# Mutating a minibinder against a single-stranded DNA-binding protein

The starting design is a helical minibinder of 64 residues. It lays its second helix across the strands of a single-stranded DNA-binding protein from Alphaproteobacteria, with its first and third helices adding contacts.

Target sequence: MLNKAQLIGFTGADSEIRTTLKGKKYAVLRVATSRYTKKDNERQDFTTWHQVEIWSPGTVKWLEGRVLAKGSKVYVEGEIRNERYTDKDGKEHYFTKIVVAGPGHELKSLDRPETNPEAEPEPGEEG

Starting binder: SSRRERLARGMRRALARIREAKRDGDVKRMYFYKDILMNIHMKAGPKDPDADELYRQAKRVVYA

Every structure and outcome here comes from a model's prediction, with nothing measured in an experiment.

Along helix 2, the binder's Asp35 pairs with target Arg18, Phe32 rests against a cluster of target rings, and Met42 lies on target Arg30 and Trp49. From helix 1, Arg17 and Glu20 form salt bridges with Asp89 and Lys88 in a target loop. From helix 3, Tyr63 reaches target Glu16 and Arg18.

Each mutant is built from the best binder so far, the parent sequence, and compared with it. All mutations are in the binder.

## 1. p.Val27Gly

If the binder carries p.Val27Gly, does its predicted binding get stronger? No, it is predicted to weaken, and the parent sequence stays.

Val27, in helix 2, rests against Leu21 in a target loop. Glycine has no side chain to offer there and tends to loosen helices. Either effect could matter, but the mutant cannot be placed reliably on the target.

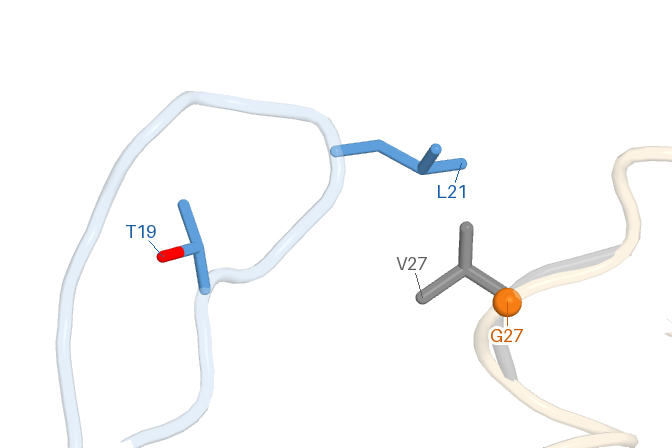
The p.Val27Gly site by target Thr19 and Leu21; close-ups show the old side chain in gray, the new in orange and target residues in blue. Throughout, dashed lines are the polar contacts of just the one model drawn; only those that persist from model to model count as bonds in the text.

## 2. p.Glu20Ala

Is the p.Glu20Ala mutant expected to bind worse? Yes, worse, so Glu20 is kept.

Alanine gives up the salt bridge to target Lys88 and finds no lasting partner. Binder Tyr33 gains packing against target Tyr85, apparently too little to replace the charge pair.

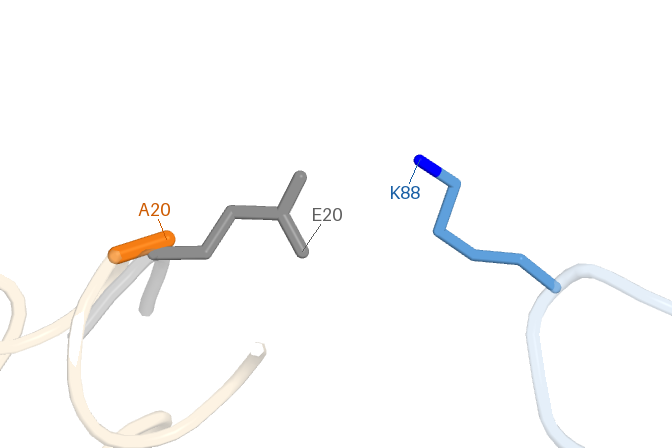
The p.Glu20Ala mutation beside target Lys88.

## 3. p.Lys34Arg + p.Met42Trp

Would you expect p.Lys34Arg + p.Met42Trp to destabilise the complex? Yes, the predicted loss is large, and both are dropped.

In the parent sequence, Lys34 forms a salt bridge with target Glu16, while Met42 lies against target Arg30 and Trp49. Arginine keeps the charge in a different shape, and tryptophan adds a broad, rigid ring system. With no dependable model of the complex, neither can be singled out.

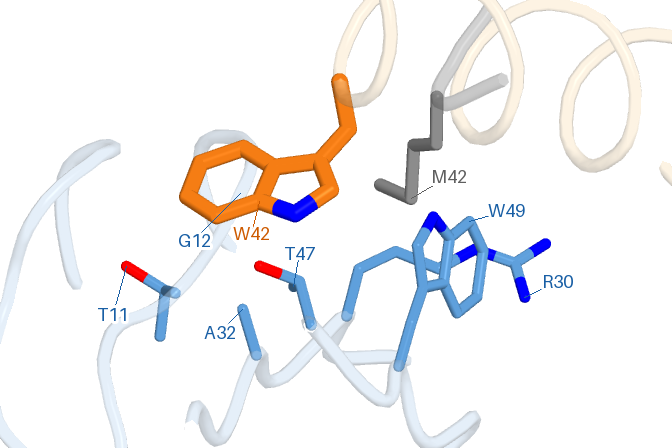
The p.Met42Trp mutation near target Gly12, Arg30 and Trp49.

## 4. p.Asp35Thr

Would p.Asp35Thr strengthen predicted binding? No, it weakens in the model, and aspartate stays.

Asp35, midway along helix 2, makes a salt bridge to target Arg18 and a hydrogen bond to target Gln51. Threonine can hydrogen bond but carries no charge, a plausible cost beside an arginine. Where this mutant sits is uncertain.

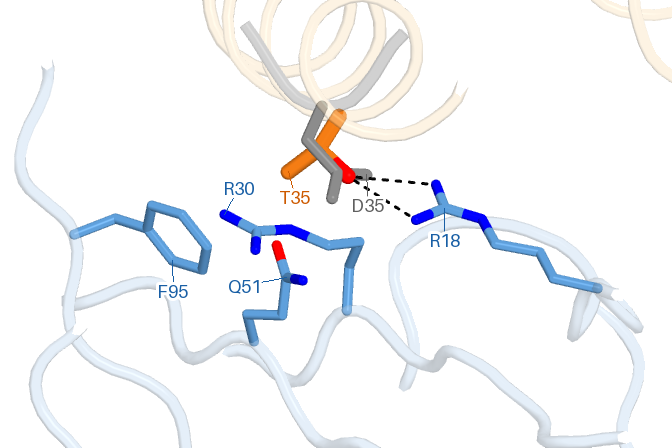
The p.Asp35Thr mutation among target Arg18, Arg30, Gln51 and Phe95.

## 5. p.Val27Leu + p.Asp35Glu

Is p.Val27Leu + p.Asp35Glu predicted to bind worse? Yes, far worse, leaving the parent sequence unchanged.

Both mutations preserve chemistry while adding a carbon, one facing target Leu21 and the other facing target Arg18 and Gln51. Even so, no clear binding arrangement emerges. Size seems to matter at one site at least, though this pair cannot say which.

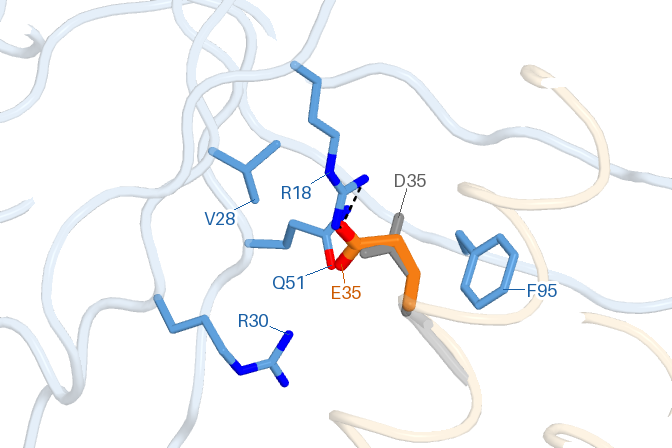
The p.Asp35Glu mutation with target Arg18, Val28, Arg30 and Gln51.

## 6. p.Arg29Met + p.Tyr31Met + p.Tyr55Phe

Should p.Arg29Met + p.Tyr31Met + p.Tyr55Phe make the complex less stable? Yes, it is predicted to be much less stable, and none is kept.

Binder Arg29 only grazes target Tyr85 and Lys88, as binder Tyr55 does target Ala13 and Glu16. Tyr31 is more engaged, lying against target Arg18 and hydrogen bonding to the backbone of target Thr19. Losing its ring and hydroxyl is a tempting explanation, but the mutations come together and their new contacts are unresolved.

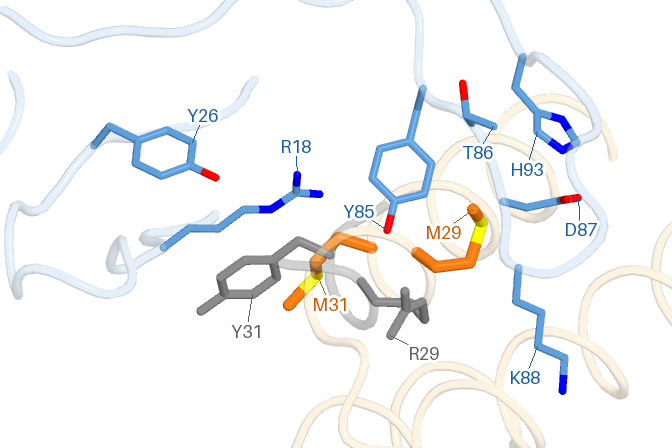
The p.Arg29Met + p.Tyr31Met mutations near target Arg18, Tyr85 and Lys88.

## 7. p.Tyr63Trp

With p.Tyr63Trp, does modelled binding get stronger? No, it is predicted to weaken sharply, so tyrosine remains.

Tyr63 hydrogen bonds to target Glu16 and Arg18 and leans on that glutamate. Tryptophan is bulkier and lacks the hydroxyl, which may suit this polar patch poorly. The model offers no trustworthy placement to confirm that.

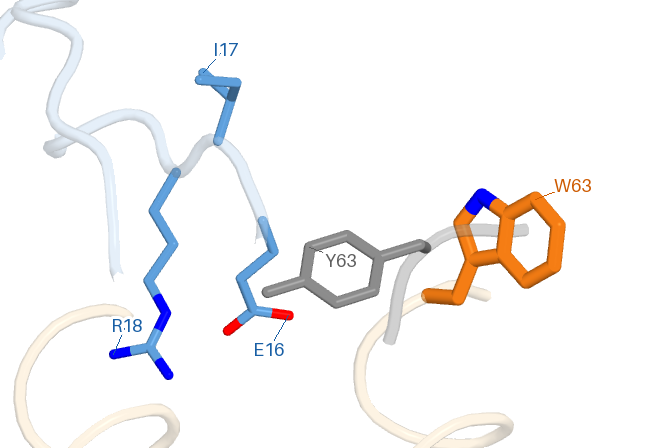
The p.Tyr63Trp mutation beside target Glu16, Ile17 and Arg18.

## 8. p.Arg29Ile + p.Phe32Ser + p.Asp35Tyr

Is p.Arg29Ile + p.Phe32Ser + p.Asp35Tyr expected to bind worse? Yes, by a wide margin, and the parent sequence stands.

Arg29 has little contact to lose. Serine, however, removes the ring that meets target Tyr85, His93 and Phe95, and tyrosine removes the charge facing target Arg18. The mutant has no convincing docked position, and these effects cannot be separated.

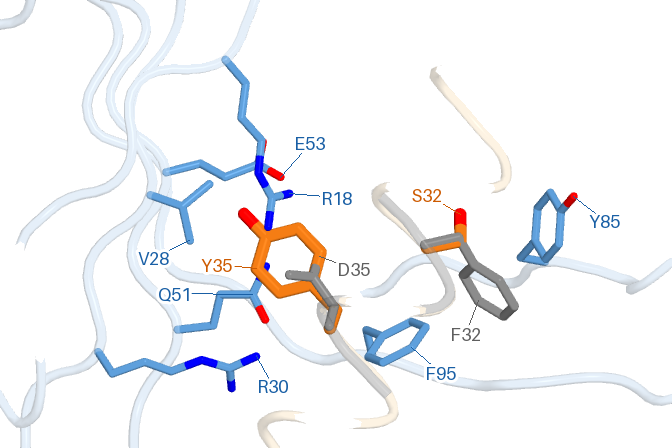
The p.Asp35Tyr + p.Phe32Ser mutations overlaid on the parent's pose, near target Arg18, Gln51, Tyr85 and Phe95.

## 9. p.Asp35Tyr

Would you expect p.Asp35Tyr alone to destabilise the complex? Yes, severely in the prediction, so it is set aside.

This mutation is enough for a large loss without its earlier companions. The new contacts are unknown, but a big neutral ring probably cannot stand in for a small acid between target Arg18 and Gln51.

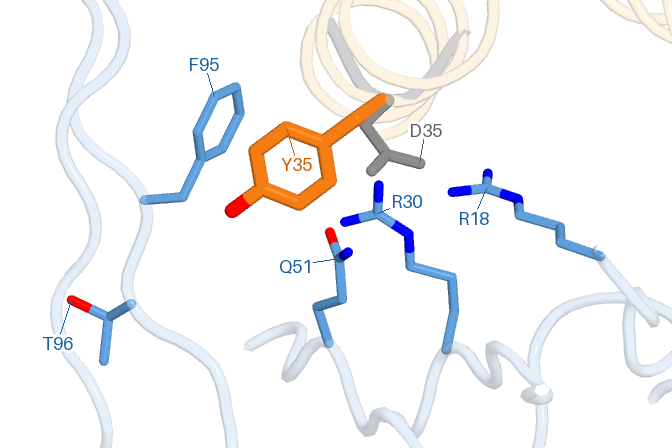
The p.Asp35Tyr mutation overlaid on the parent's pose, among target Arg18, Arg30, Gln51 and Phe95.

## 10. p.Asp35Glu

If the binder carries only p.Asp35Glu, does predicted binding strengthen? No, it is computed to be much weaker, and Asp35 stays.

Glutamate keeps the negative charge that pairs with target Arg18, yet the binder finds no well-defined seat. The site appears to need aspartate's short reach as well as its charge. This mutation could also account for the loss in mutant 5.

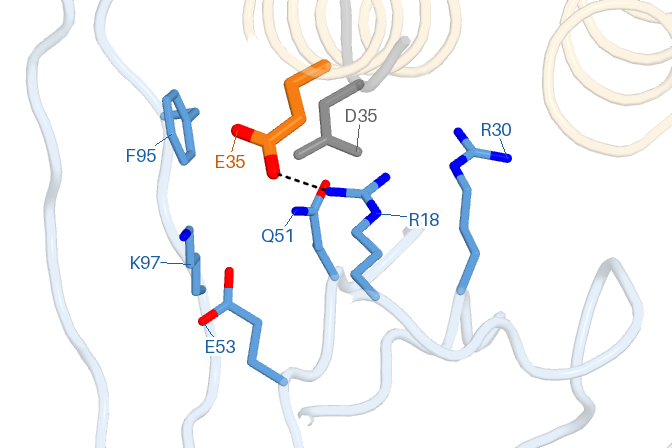
The p.Asp35Glu mutation with target Arg18, Arg30, Gln51 and Glu53.

## 11. p.Phe32Asp + p.Lys59Arg + p.Tyr63Phe

Is p.Phe32Asp + p.Lys59Arg + p.Tyr63Phe predicted to bind worse? Yes, worse, and none is carried forward.

Asp32 still touches target Tyr85 and adds a backbone hydrogen bond to it, but loses target His93 and Phe95. Phe63 stays against target Glu16 without tyrosine's hydrogen bonds, and binder Tyr31 loses its bond to target Thr19. These losses seem to outweigh new packing by Arg59 on target Asp14 and by binder Ile36 on target Tyr85.

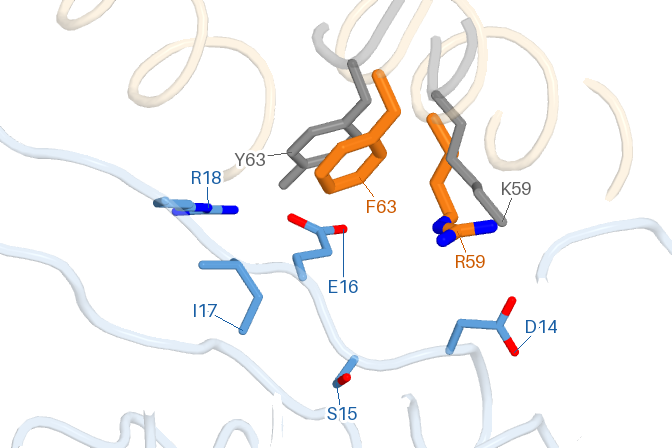
The p.Tyr63Phe + p.Lys59Arg mutations along target Asp14, Glu16 and Arg18.

## 12. p.Lys34Tyr

Would you expect p.Lys34Tyr to destabilise the complex? No, it is predicted to stabilise it, and this mutant becomes the parent sequence.

Lysine's salt bridge to target Glu16 gives way to a hydrogen bond and packing against the same residue. Tyrosine may suit this spot because it keeps a polar link while adding a flat, less flexible surface.

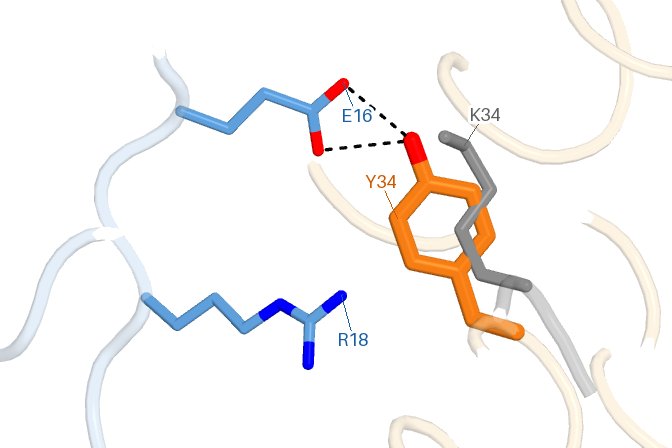
The p.Lys34Tyr mutation beside target Glu16 and Arg18.

## 13. p.Tyr31Ile + p.Asp35Tyr

Does adding p.Tyr31Ile + p.Asp35Tyr strengthen predicted binding? No, it falls steeply in the model, and both are discarded.

Both original residues engage target Arg18, Tyr31 by packing and Asp35 by charge, and without them the binder's position is unclear. Tyr35 has already fared badly alone, so this says little about isoleucine.

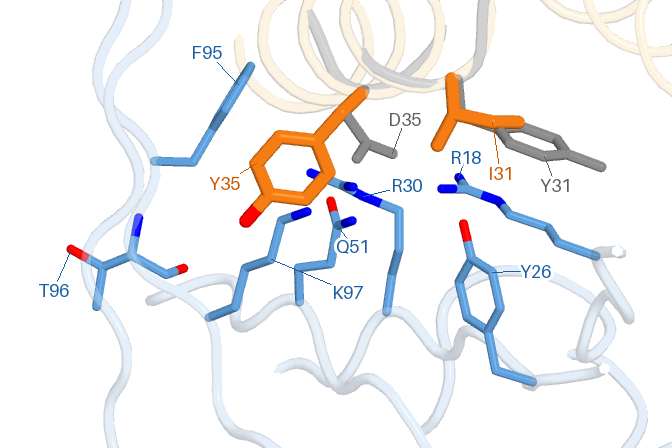
The p.Asp35Tyr + p.Tyr31Ile mutations overlaid on the parent's pose, near target Arg18, Tyr26, Arg30 and Gln51.

## 14. p.Ile36Leu + p.Met42Phe

Is p.Ile36Leu + p.Met42Phe expected to bind worse? No, it is predicted to bind better, and both join Tyr34 in the parent sequence.

Phe42 keeps methionine's contacts with target Arg30 and Trp49, reaches target Gly12 and adds a backbone hydrogen bond to Trp49. Leu36 only brushes target His93 and Phe95, whereas isoleucine sat against His93. The contacts point toward the new ring, although neither mutation is tested alone.

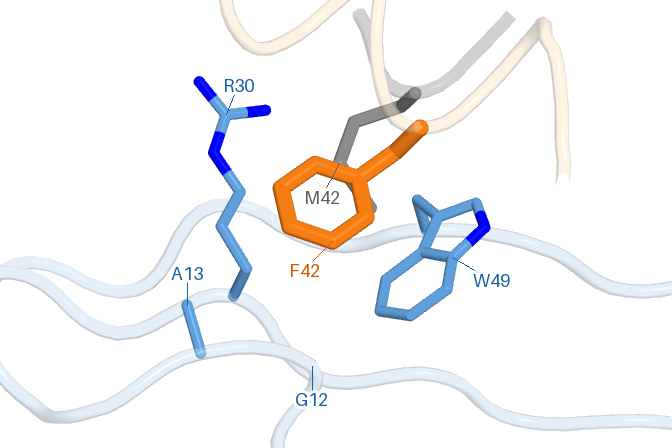
The p.Met42Phe mutation among target Gly12, Ala13, Arg30 and Trp49.

## 15. p.Val27Leu + p.Phe32Ala + p.Tyr33His

Should p.Val27Leu + p.Phe32Ala + p.Tyr33His make the complex less stable? No, predicted stability rises, and all three enter the parent sequence.

Leu27 maintains the contact with target Leu21. Ala32 still meets target Tyr85 but gives up target His93 and Phe95, while binder Leu36 settles against Phe95. His33 packs and hydrogen bonds with target Tyr85, where the parent's Tyr33 only skimmed target Asp87. Shrinking position 32 may let its neighbours fit more closely, but the gain belongs to the set.

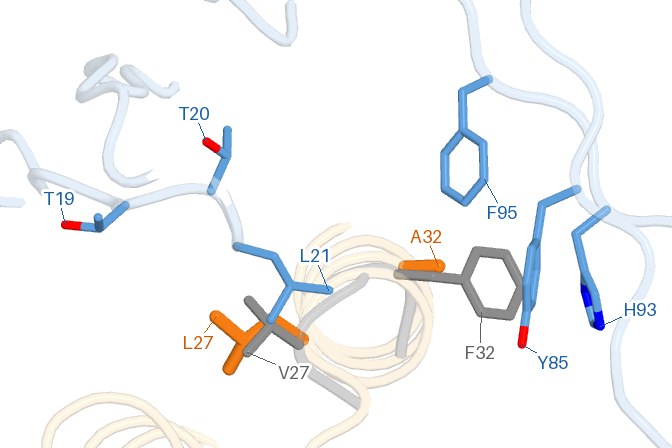
The p.Phe32Ala + p.Val27Leu mutations near target Leu21, Tyr85, His93 and Phe95.

## 16. p.Arg29Glu + p.Ala32Lys

If the binder carries p.Arg29Glu + p.Ala32Lys, does predicted binding get stronger? No, it is expected to stay about the same, and the parent sequence is retained.

Glu29 keeps the contacts that Arg29 now makes with target Tyr85 and Lys88, and adds a hydrogen bond to the Lys88 backbone, but presses against the like charge of target Asp87. Lys32 gains a salt bridge to target Glu83 and packing on target Phe95, yet approaches positive target Lys97. Binder His33 trades target Tyr85 for Asp87. Gains and costs plausibly cancel.

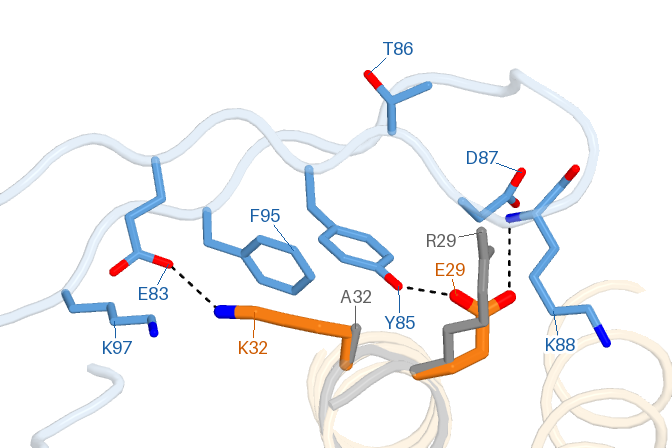
The p.Arg29Glu + p.Ala32Lys mutations among target Glu83, Tyr85, Asp87, Lys88 and Lys97.

## What this target wants

The best design is mutant 15, predicted to bind far better than the start, with a confidently modelled interface. It carries p.Val27Leu + p.Phe32Ala + p.Tyr33His + p.Lys34Tyr + p.Ile36Leu + p.Met42Phe.

Final binder: SSRRERLARGMRRALARIREAKRDGDLKRMYAHYDLLMNIHFKAGPKDPDADELYRQAKRVVYA

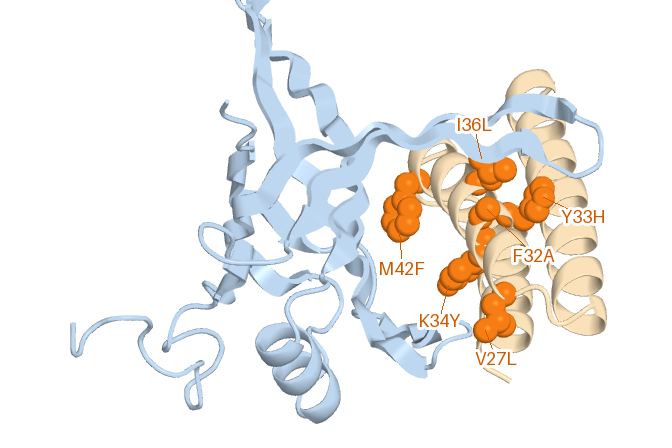
The whole final complex, with the target pale blue, the binder pale orange and side chains that differ from the start as orange spheres.

The predictions favor a helix across the target's strands, anchored by a short acid at binder position 35. In the final design, this aspartate pairs with target Arg18 and Arg30 and hydrogen bonds to target Gln51. Around it, tyrosines at binder positions 31, 34 and 63 combine packing with hydrogen bonds along the target stretch from Glu16 to Thr19. An acid at binder position 20 suits target Lys88.

Elsewhere, the favored binder has an aliphatic side chain at 27 for target Leu21 and phenylalanine at 42 for target Arg30 and Trp49. Its Ala32, His33 and Leu36 share the surface formed by target Tyr85, His93 and Phe95. These choices are supported as combinations.

The predictions argue against glycine at 27, alanine at 20, tryptophan at 63, and threonine, tyrosine or glutamate at 35, where even the same charge on a longer side chain is a poor substitute.